Nanobody design against a Methanosarcina protein adenylyltransferase

The surface this nanobody covers is a patch of helices and loops that includes the first residues of the target chain, with acidic side chains, exposed backbone and nonpolar groups lying close together. The target is a protein adenylyltransferase from Methanosarcina, and the sequence used may be a single domain of it. Every structure and binding outcome described here is computed, not measured.

Target sequence: MQTAEEREELFRKISSFLKKYGATRVSIFGSYVRGEEKPESDIDVLVEFADRKSLLTLVNIELELSDYLGIKVDLLTEKSISPYLIDGIKKEAKVISE

Starting nanobody: QVQLQESGGGLVQAGGSLRLSCTVSGRTSDNRLMGWFRQAAGKGREFVAAMNWRSSITYHTDSVKGRFTISKDSAKNTMYLQMNSLKPEDTAVYYCAHRYDGRLTSDEDEYDNWGQGTQVTVSS

Residues are numbered sequentially along each chain, not by an antibody scheme. In the starting model, binder Asn31 in CDR1 and Arg54 in CDR2 engage target Asp67. Further along CDR2, Ser55 hydrogen-bonds to the backbone of target Tyr68 and Leu69, Ile57 rests on target Leu10 and Lys13, and Thr58 and Tyr59 join framework His60 at the start of the target chain. In CDR3, Leu104 pairs its backbone with that of target Gly70, while Thr105 and Ser106 hydrogen-bond to target Glu40. Each variant is made from and compared with the template, meaning the best design so far.

1. Asn52Ser sends computed binding sharply down. In the template, this CDR2 asparagine only grazes target Tyr68, Leu69 and Gly70, yet with serine the nanobody cannot be placed reliably on the target. Such light contacts do not explain so large a loss. The asparagine may help shape the loop, but that is an inference.

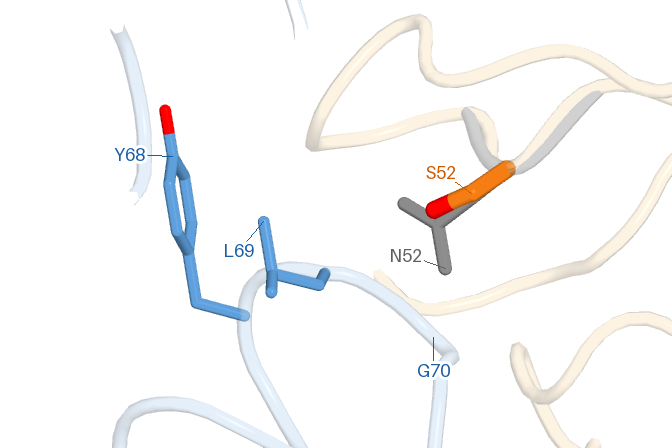
Asn52Ser is overlaid on the template's pose, with the old side chain in gray, the new one in orange and target Tyr68, Leu69 and Gly70 in blue. Each close-up shows one of several predicted models, with close polar atoms joined by dashes; the text counts only contacts that most of the models share.

2. Thr58Arg/Tyr59Phe greatly increases predicted affinity and becomes the template. In CDR2, Thr58 hydrogen-bonds to target Glu6 and, through its backbone, to target Gln2. Arginine keeps the backbone bond, lies against target Glu6 and forms salt bridges with Glu6 and Glu9, a natural fit for a long, positive side chain beside an acidic helix. Phe59 gives up the tyrosine's hydrogen bond to target Tyr32 and its contact with Ile71, but still packs against target Met1, Gln2, Tyr32 and Pro39 and adds Glu37 and Lys38. Elsewhere, binder Phe47 meets target Pro39 and binder Ile57 reaches target Ile71. Both charge pairing and packing plausibly help, though their shares cannot be separated.

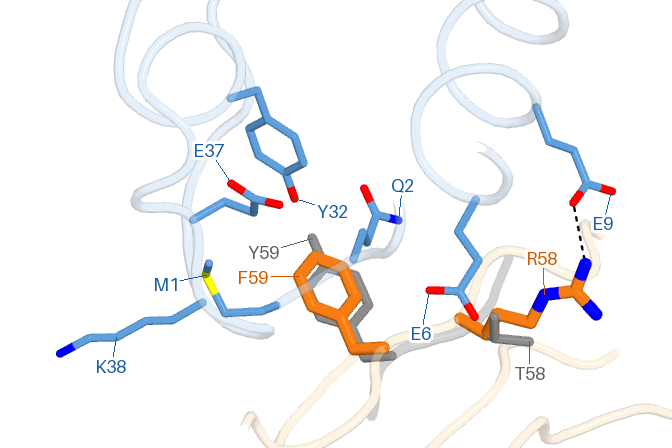
Thr58Arg/Tyr59Phe is shown with target Met1, Gln2, Glu6, Glu9, Tyr32, Glu37 and Lys38.

3. Ser106Lys underperforms the template in silico. The CDR3 serine hydrogen-bonds to target Glu40 through both its backbone and its hydroxyl. Lysine retains the backbone bond and leans on the glutamate, but forms no salt bridge to replace the hydroxyl's bond. A short, well-placed donor appears to serve better here than a complementary charge on a long, flexible side chain.

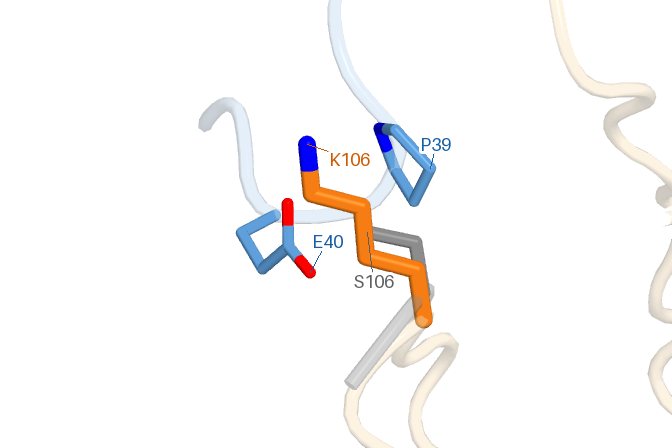
Ser106Lys is shown beside target Pro39 and Glu40.

4. Ser55Tyr is predicted to destabilize the complex severely. The CDR2 serine sits against target Tyr68 and Leu69 and hydrogen-bonds to the Leu69 backbone. With tyrosine the nanobody shifts, so that the residue lies on target Leu63, Ser66, Asp67 and Lys72 and bonds to Lys72 through its backbone. Binder Ile57 leaves target Leu10 and Lys13, and binder Phe47 leaves target Pro39. The ring is probably too large for the serine's place, and its new contacts seem not to repay those lost.

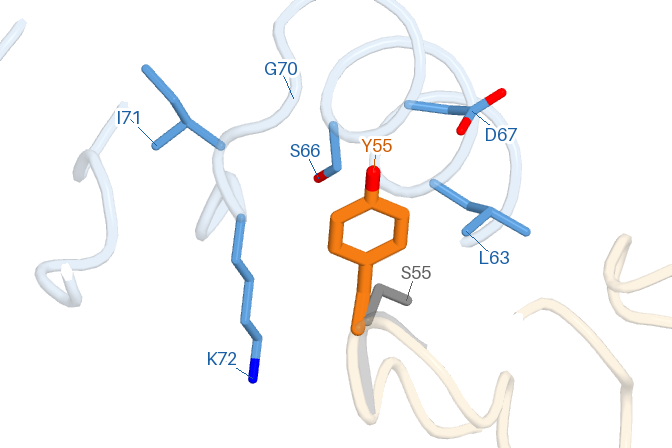
Ser55Tyr is shown with the template overlaid on the variant's pose, among target Leu63, Ser66, Asp67, Gly70, Ile71 and Lys72.

5. With Phe59Leu/Arg103Tyr/Ser106Tyr, computed binding goes far down. In the template, Phe59 covers the patch around target Tyr32 and Pro39, CDR3 Arg103 rests on target Gly70 and Ile71, and Ser106 bonds to target Glu40. The variant yields no dependable binding arrangement, so its contacts are unknown. Losing the flat ring at position 59 or adding rings to CDR3 could each be costly, and no single mutation can be blamed.

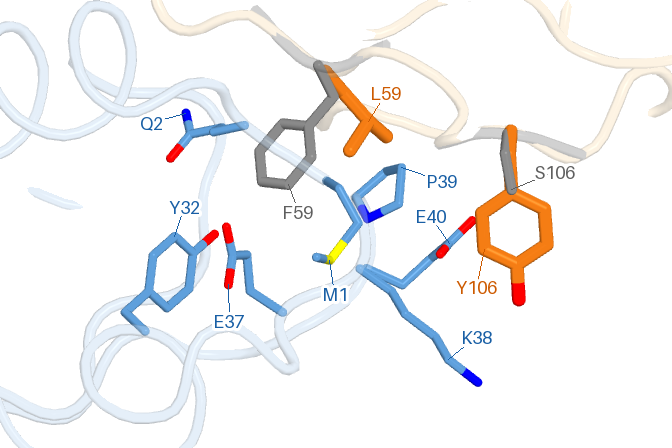
Phe59Leu and Ser106Tyr are overlaid on the template's pose with target Met1, Gln2, Tyr32, Glu37, Lys38, Pro39 and Glu40.

6. Ser55Ile/Phe59Tyr decreases predicted affinity by a wide margin. Isoleucine puts a branched, nonpolar group where the serine bonds to the backbone of target Leu69, and tyrosine returns a hydroxyl to the ring beside target Tyr32. The nanobody's placement becomes uncertain. The result agrees with the apparent need for a small residue at position 55, although the reversal at position 59 may also contribute.

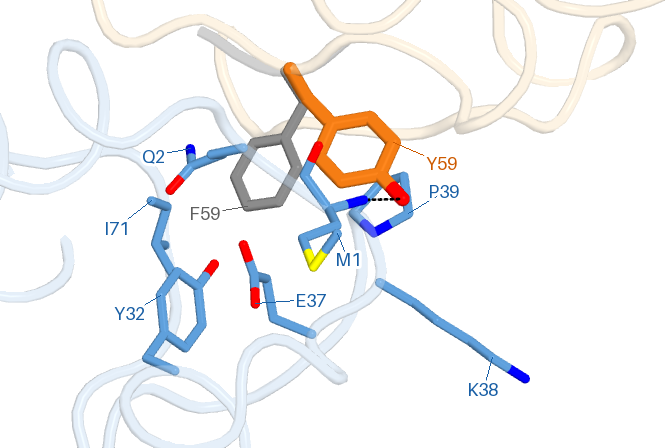
Phe59Tyr is shown with target Met1, Gln2, Tyr32, Glu37, Lys38, Pro39 and Ile71.

7. Leu104Pro underperforms badly in silico. The CDR3 leucine touches target Pro39 and Ile71, and its backbone hydrogen-bonds to the backbone of target Gly70. With proline, no trustworthy model of the complex emerges. Proline lacks an amide hydrogen and restricts the shape of the chain, so it probably disrupts that backbone pairing.

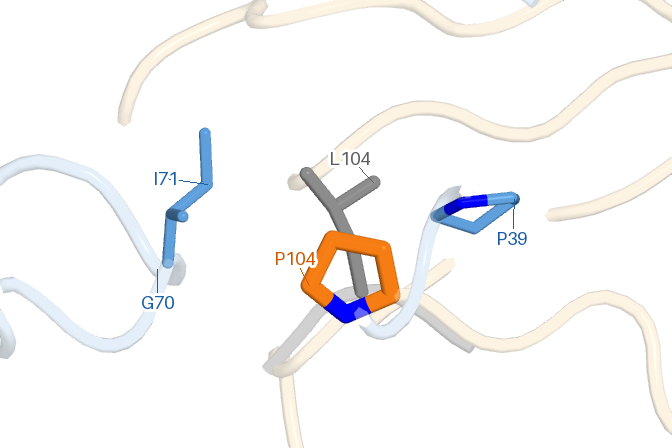
Leu104Pro is shown with target Pro39, Gly70 and Ile71.

8. Ile57Val/Gly102Asn/Ser106Ile is predicted to destabilize the complex greatly. Valine shortens a side chain that reaches target Leu10, Lys13 and Ile71. Asparagine adds bulk where a flexible CDR3 glycine skims target Gly70, and isoleucine removes the hydroxyl that bonds to target Glu40. Any of these could matter, and because the variant has no well-defined position on the target, contacts cannot distinguish among them.

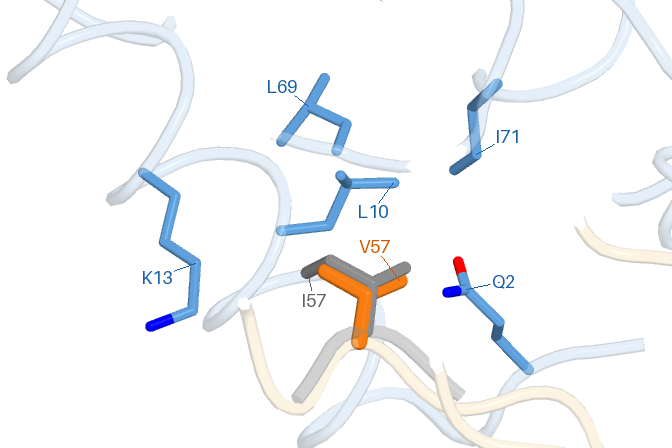
Ile57Val is overlaid on the template's pose with target Gln2, Leu10, Lys13, Leu69 and Ile71.

9. For Leu104Ile/Ser106Glu, predicted affinity decreases. The nanobody docks differently: in place of the template's bonds to target Gly70 and Glu40, both new residues lie against target Leu56, and the Ile104 backbone bonds to target Asn60. A glutamate at position 106 would face the like charge of target Glu40 in the original arrangement, which may drive the move. The branching of isoleucine next to the backbone could also play a part.

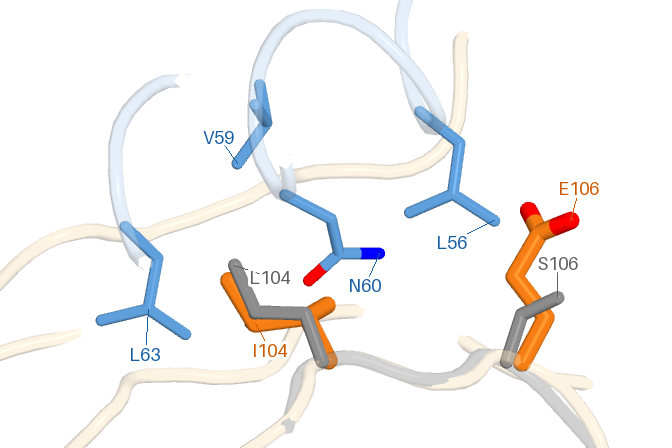
Leu104Ile/Ser106Glu is shown with the template overlaid on the variant's pose, near target Leu56, Val59, Asn60 and Leu63.

10. Leu104Met outperforms the template in silico and is carried forward. Methionine preserves the backbone bond with target Gly70 and the packing against target Pro39, while the leucine's contact with target Ile71 disappears. No new contact accounts for the gain. One possibility is that an unbranched, flexible side chain settles against the proline more easily while the backbones stay paired.

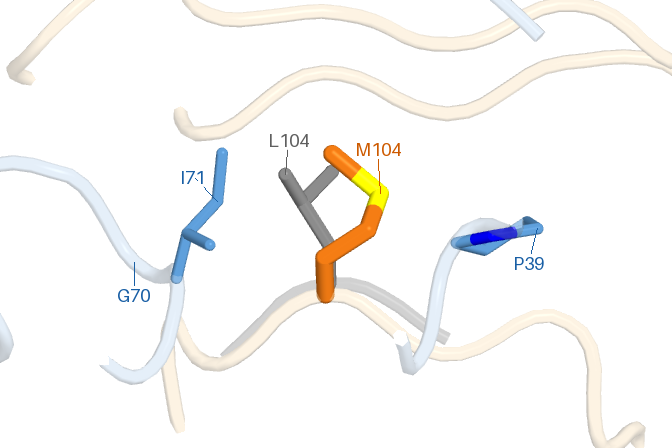
Leu104Met is shown with target Pro39, Gly70 and Ile71.

11. Asn52Trp brings computed binding down. Where asparagine makes only glancing contact, tryptophan hydrogen-bonds to the backbone of target Asp67 and Tyr68 and covers target Leu69 and Gly70. Its neighbours change too. Binder Arg54 gains packing against target Tyr68 but loses its bond to the backbone of target Asp67, and binder Asn31 loses its bonds to that aspartate. The ring seems to make its contacts at the expense of existing ones, an unfavorable exchange in this template.

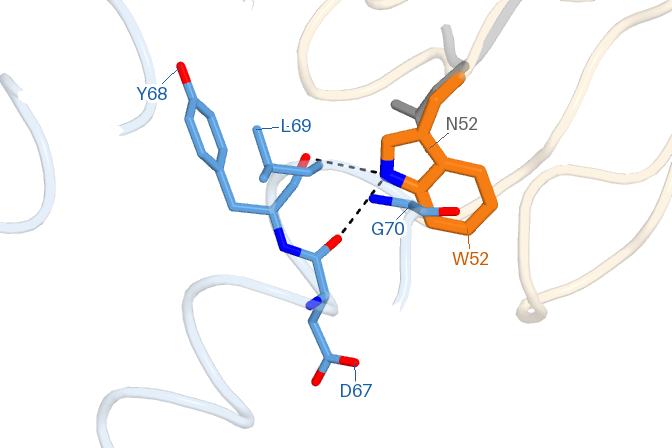
Asn52Trp is shown with target Asp67, Tyr68, Leu69 and Gly70.

12. Asn52Trp/Ser56Ala/Asp107Asn is predicted to stabilize the complex, and all three mutations enter the template. Trp52 makes the same contacts as in variant 11, with the same consequences for binder Asn31 and Arg54. This time, binder Ser55 also bonds to the backbone of target Tyr68, and binder Arg103 forms a salt bridge with target Asp67. Before and after mutation, CDR2 position 56 has no lasting contact with the target, and CDR3 position 107 only brushes target Glu40. Since tryptophan alone underperforms, one or both companions must make the difference, perhaps by adjusting loop shape or by removing a negative charge near an acidic surface.

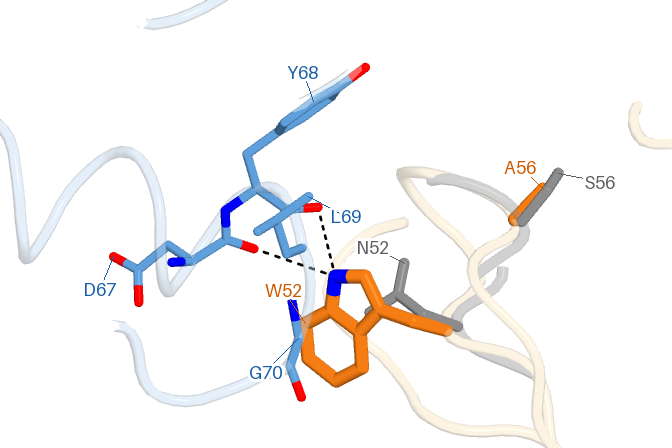
Asn52Trp and Ser56Ala are shown with target Asp67, Tyr68, Leu69 and Gly70.

13. Tyr100Pro/Ser106Thr decreases predicted affinity steeply. CDR3 position 100 makes no persistent target contact as either residue, and threonine reproduces the serine's contacts with target Pro39 and Glu40. The changes appear elsewhere: binder Phe47 loses target Pro39, and binder Phe59 trades target Tyr32 and Glu37 for Ile71. Proline may reshape CDR3, or the threonine's extra methyl may nudge the nanobody and loosen its aromatic packing.

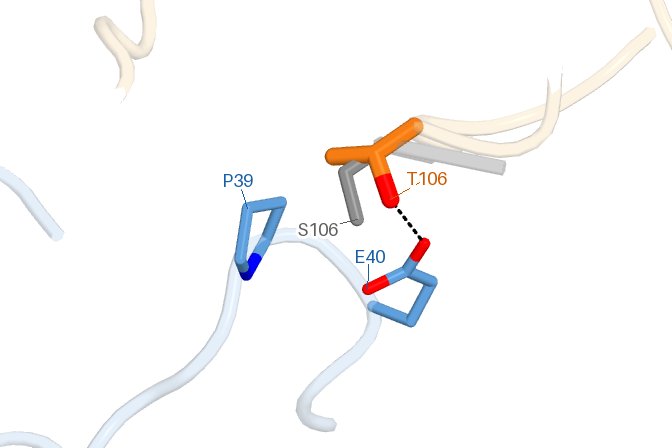
Ser106Thr is shown beside target Pro39 and Glu40.

14. Asn31Gly/Ile57Phe/Phe59Tyr underperforms the template heavily in silico. Glycine removes what is by now a marginal contact with target Asp67. Phe57 stays on target Leu10 but exchanges Lys13 for Ile71, and Tyr59 loses target Tyr32 and Glu37. Although binder Ser55 picks up target Lys13, binder Phe47 and Arg58 lose their packing on target Pro39 and Glu6 respectively, and binder His60 loses its backbone bond with target Met1. Added bulk in CDR2 may unseat this stretch, but the mutations are not tested separately.

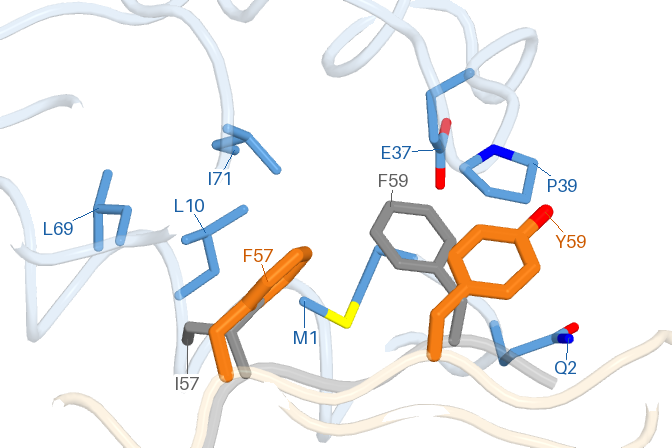
Ile57Phe and Phe59Tyr are shown with target Met1, Gln2, Leu10, Glu37, Pro39, Leu69 and Ile71.

15. With Trp52Asn/Arg58Ala/Phe59Tyr, computed binding goes down sharply. Asparagine surrenders the tryptophan's bonds to the target backbone, while binder Asn31 and Arg54 re-engage target Asp67. Alanine loses the arginine's hold on target Gln2, Glu6 and Glu9 and scarcely reaches Met1. Tyr59 loses target Gln2, Tyr32 and Glu37, binder His60 releases target Met1 and Glu6, and binder Phe47 leaves target Pro39. The pattern suggests that positions 58 to 60 work as a unit, though it does not isolate any one mutation.

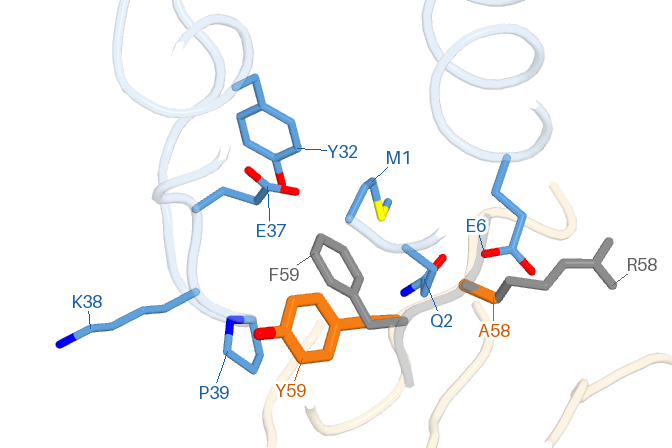
Arg58Ala and Phe59Tyr are shown with target Met1, Gln2, Glu6, Tyr32, Glu37, Lys38 and Pro39.

16. Asp101Asn/Ser106Thr is predicted to destabilize the complex. Neither residue at CDR3 position 101 engages the target steadily, and Thr106 again keeps the serine's contacts with target Pro39 and Glu40. Binder Phe47 nevertheless loses target Pro39, and binder Phe59 loses target Glu37 and Lys38. The resemblance to variant 13 points toward the shared threonine, but each variant carries another mutation that could be responsible.

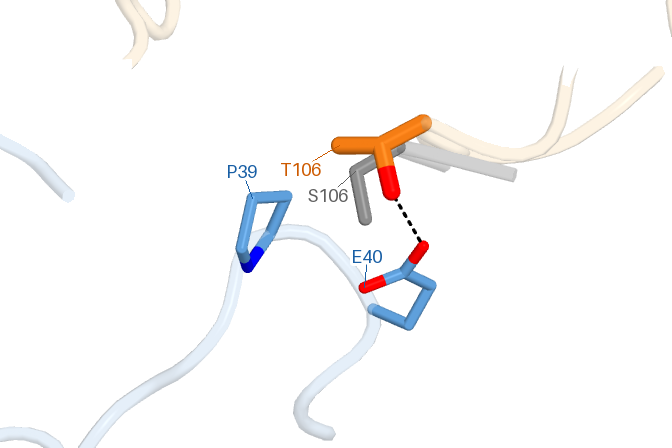
Ser106Thr is shown with target Pro39 and Glu40.

The best design overall is variant 12, which carries Asn52Trp/Ser56Ala/Thr58Arg/Tyr59Phe/Leu104Met/Asp107Asn relative to the start. It far outperforms the starting nanobody in silico, and its interface is predicted with confidence.

Final nanobody: QVQLQESGGGLVQAGGSLRLSCTVSGRTSDNRLMGWFRQAAGKGREFVAAMWWRSAIRFHTDSVKGRFTISKDSAKNTMYLQMNSLKPEDTAVYYCAHRYDGRMTSNEDEYDNWGQGTQVTVSS

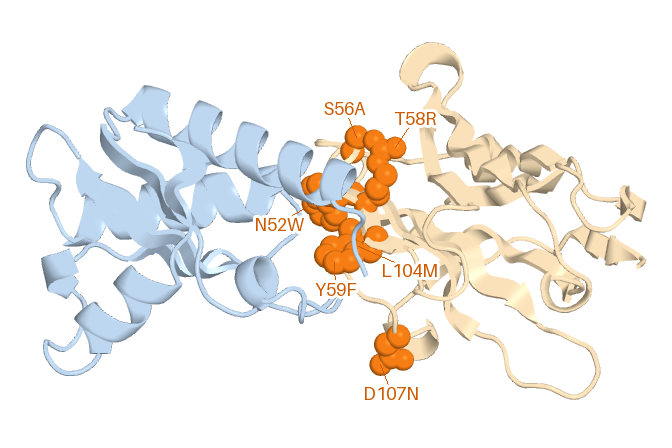
The whole final complex is shown with the target in pale blue, the binder in pale orange and the side chains that differ from the start as orange spheres.

The predictions favor a binder that holds the start of the target chain with CDR2 and the adjoining framework. They prefer arginine at position 58, facing target Glu6 and Glu9, together with phenylalanine at 59, spread over target Met1, Gln2, Tyr32 and Glu37 to Pro39. Binder Phe47, Ile57, His60 and Lys65 support this pair through contacts with target Pro39, Leu10, Met1 and Thr3 respectively. Loss of the Phe47 contact recurs among variants with lower computed binding.

Along target Asp67 to Gly70, the models reward hydrogen bonds to the backbone. These come from a small polar serine at binder position 55, from the backbone of position 104, where methionine is the best side chain tried, and from tryptophan at 52. The tryptophan is favored only alongside Ser56Ala/Asp107Asn, a setting in which binder Arg103 pairs with target Asp67. At target Glu40, the favored design keeps the short hydroxyl side chains of Thr105 and Ser106.

The predictions disfavor bulk at binder position 55, serine at 52, proline at 104 and lysine at 106. Every other replacement of Ser106, each change to Ile57 and each return to Tyr59 also accompanies lower predicted affinity, although those warnings are less certain because they come from combined mutations.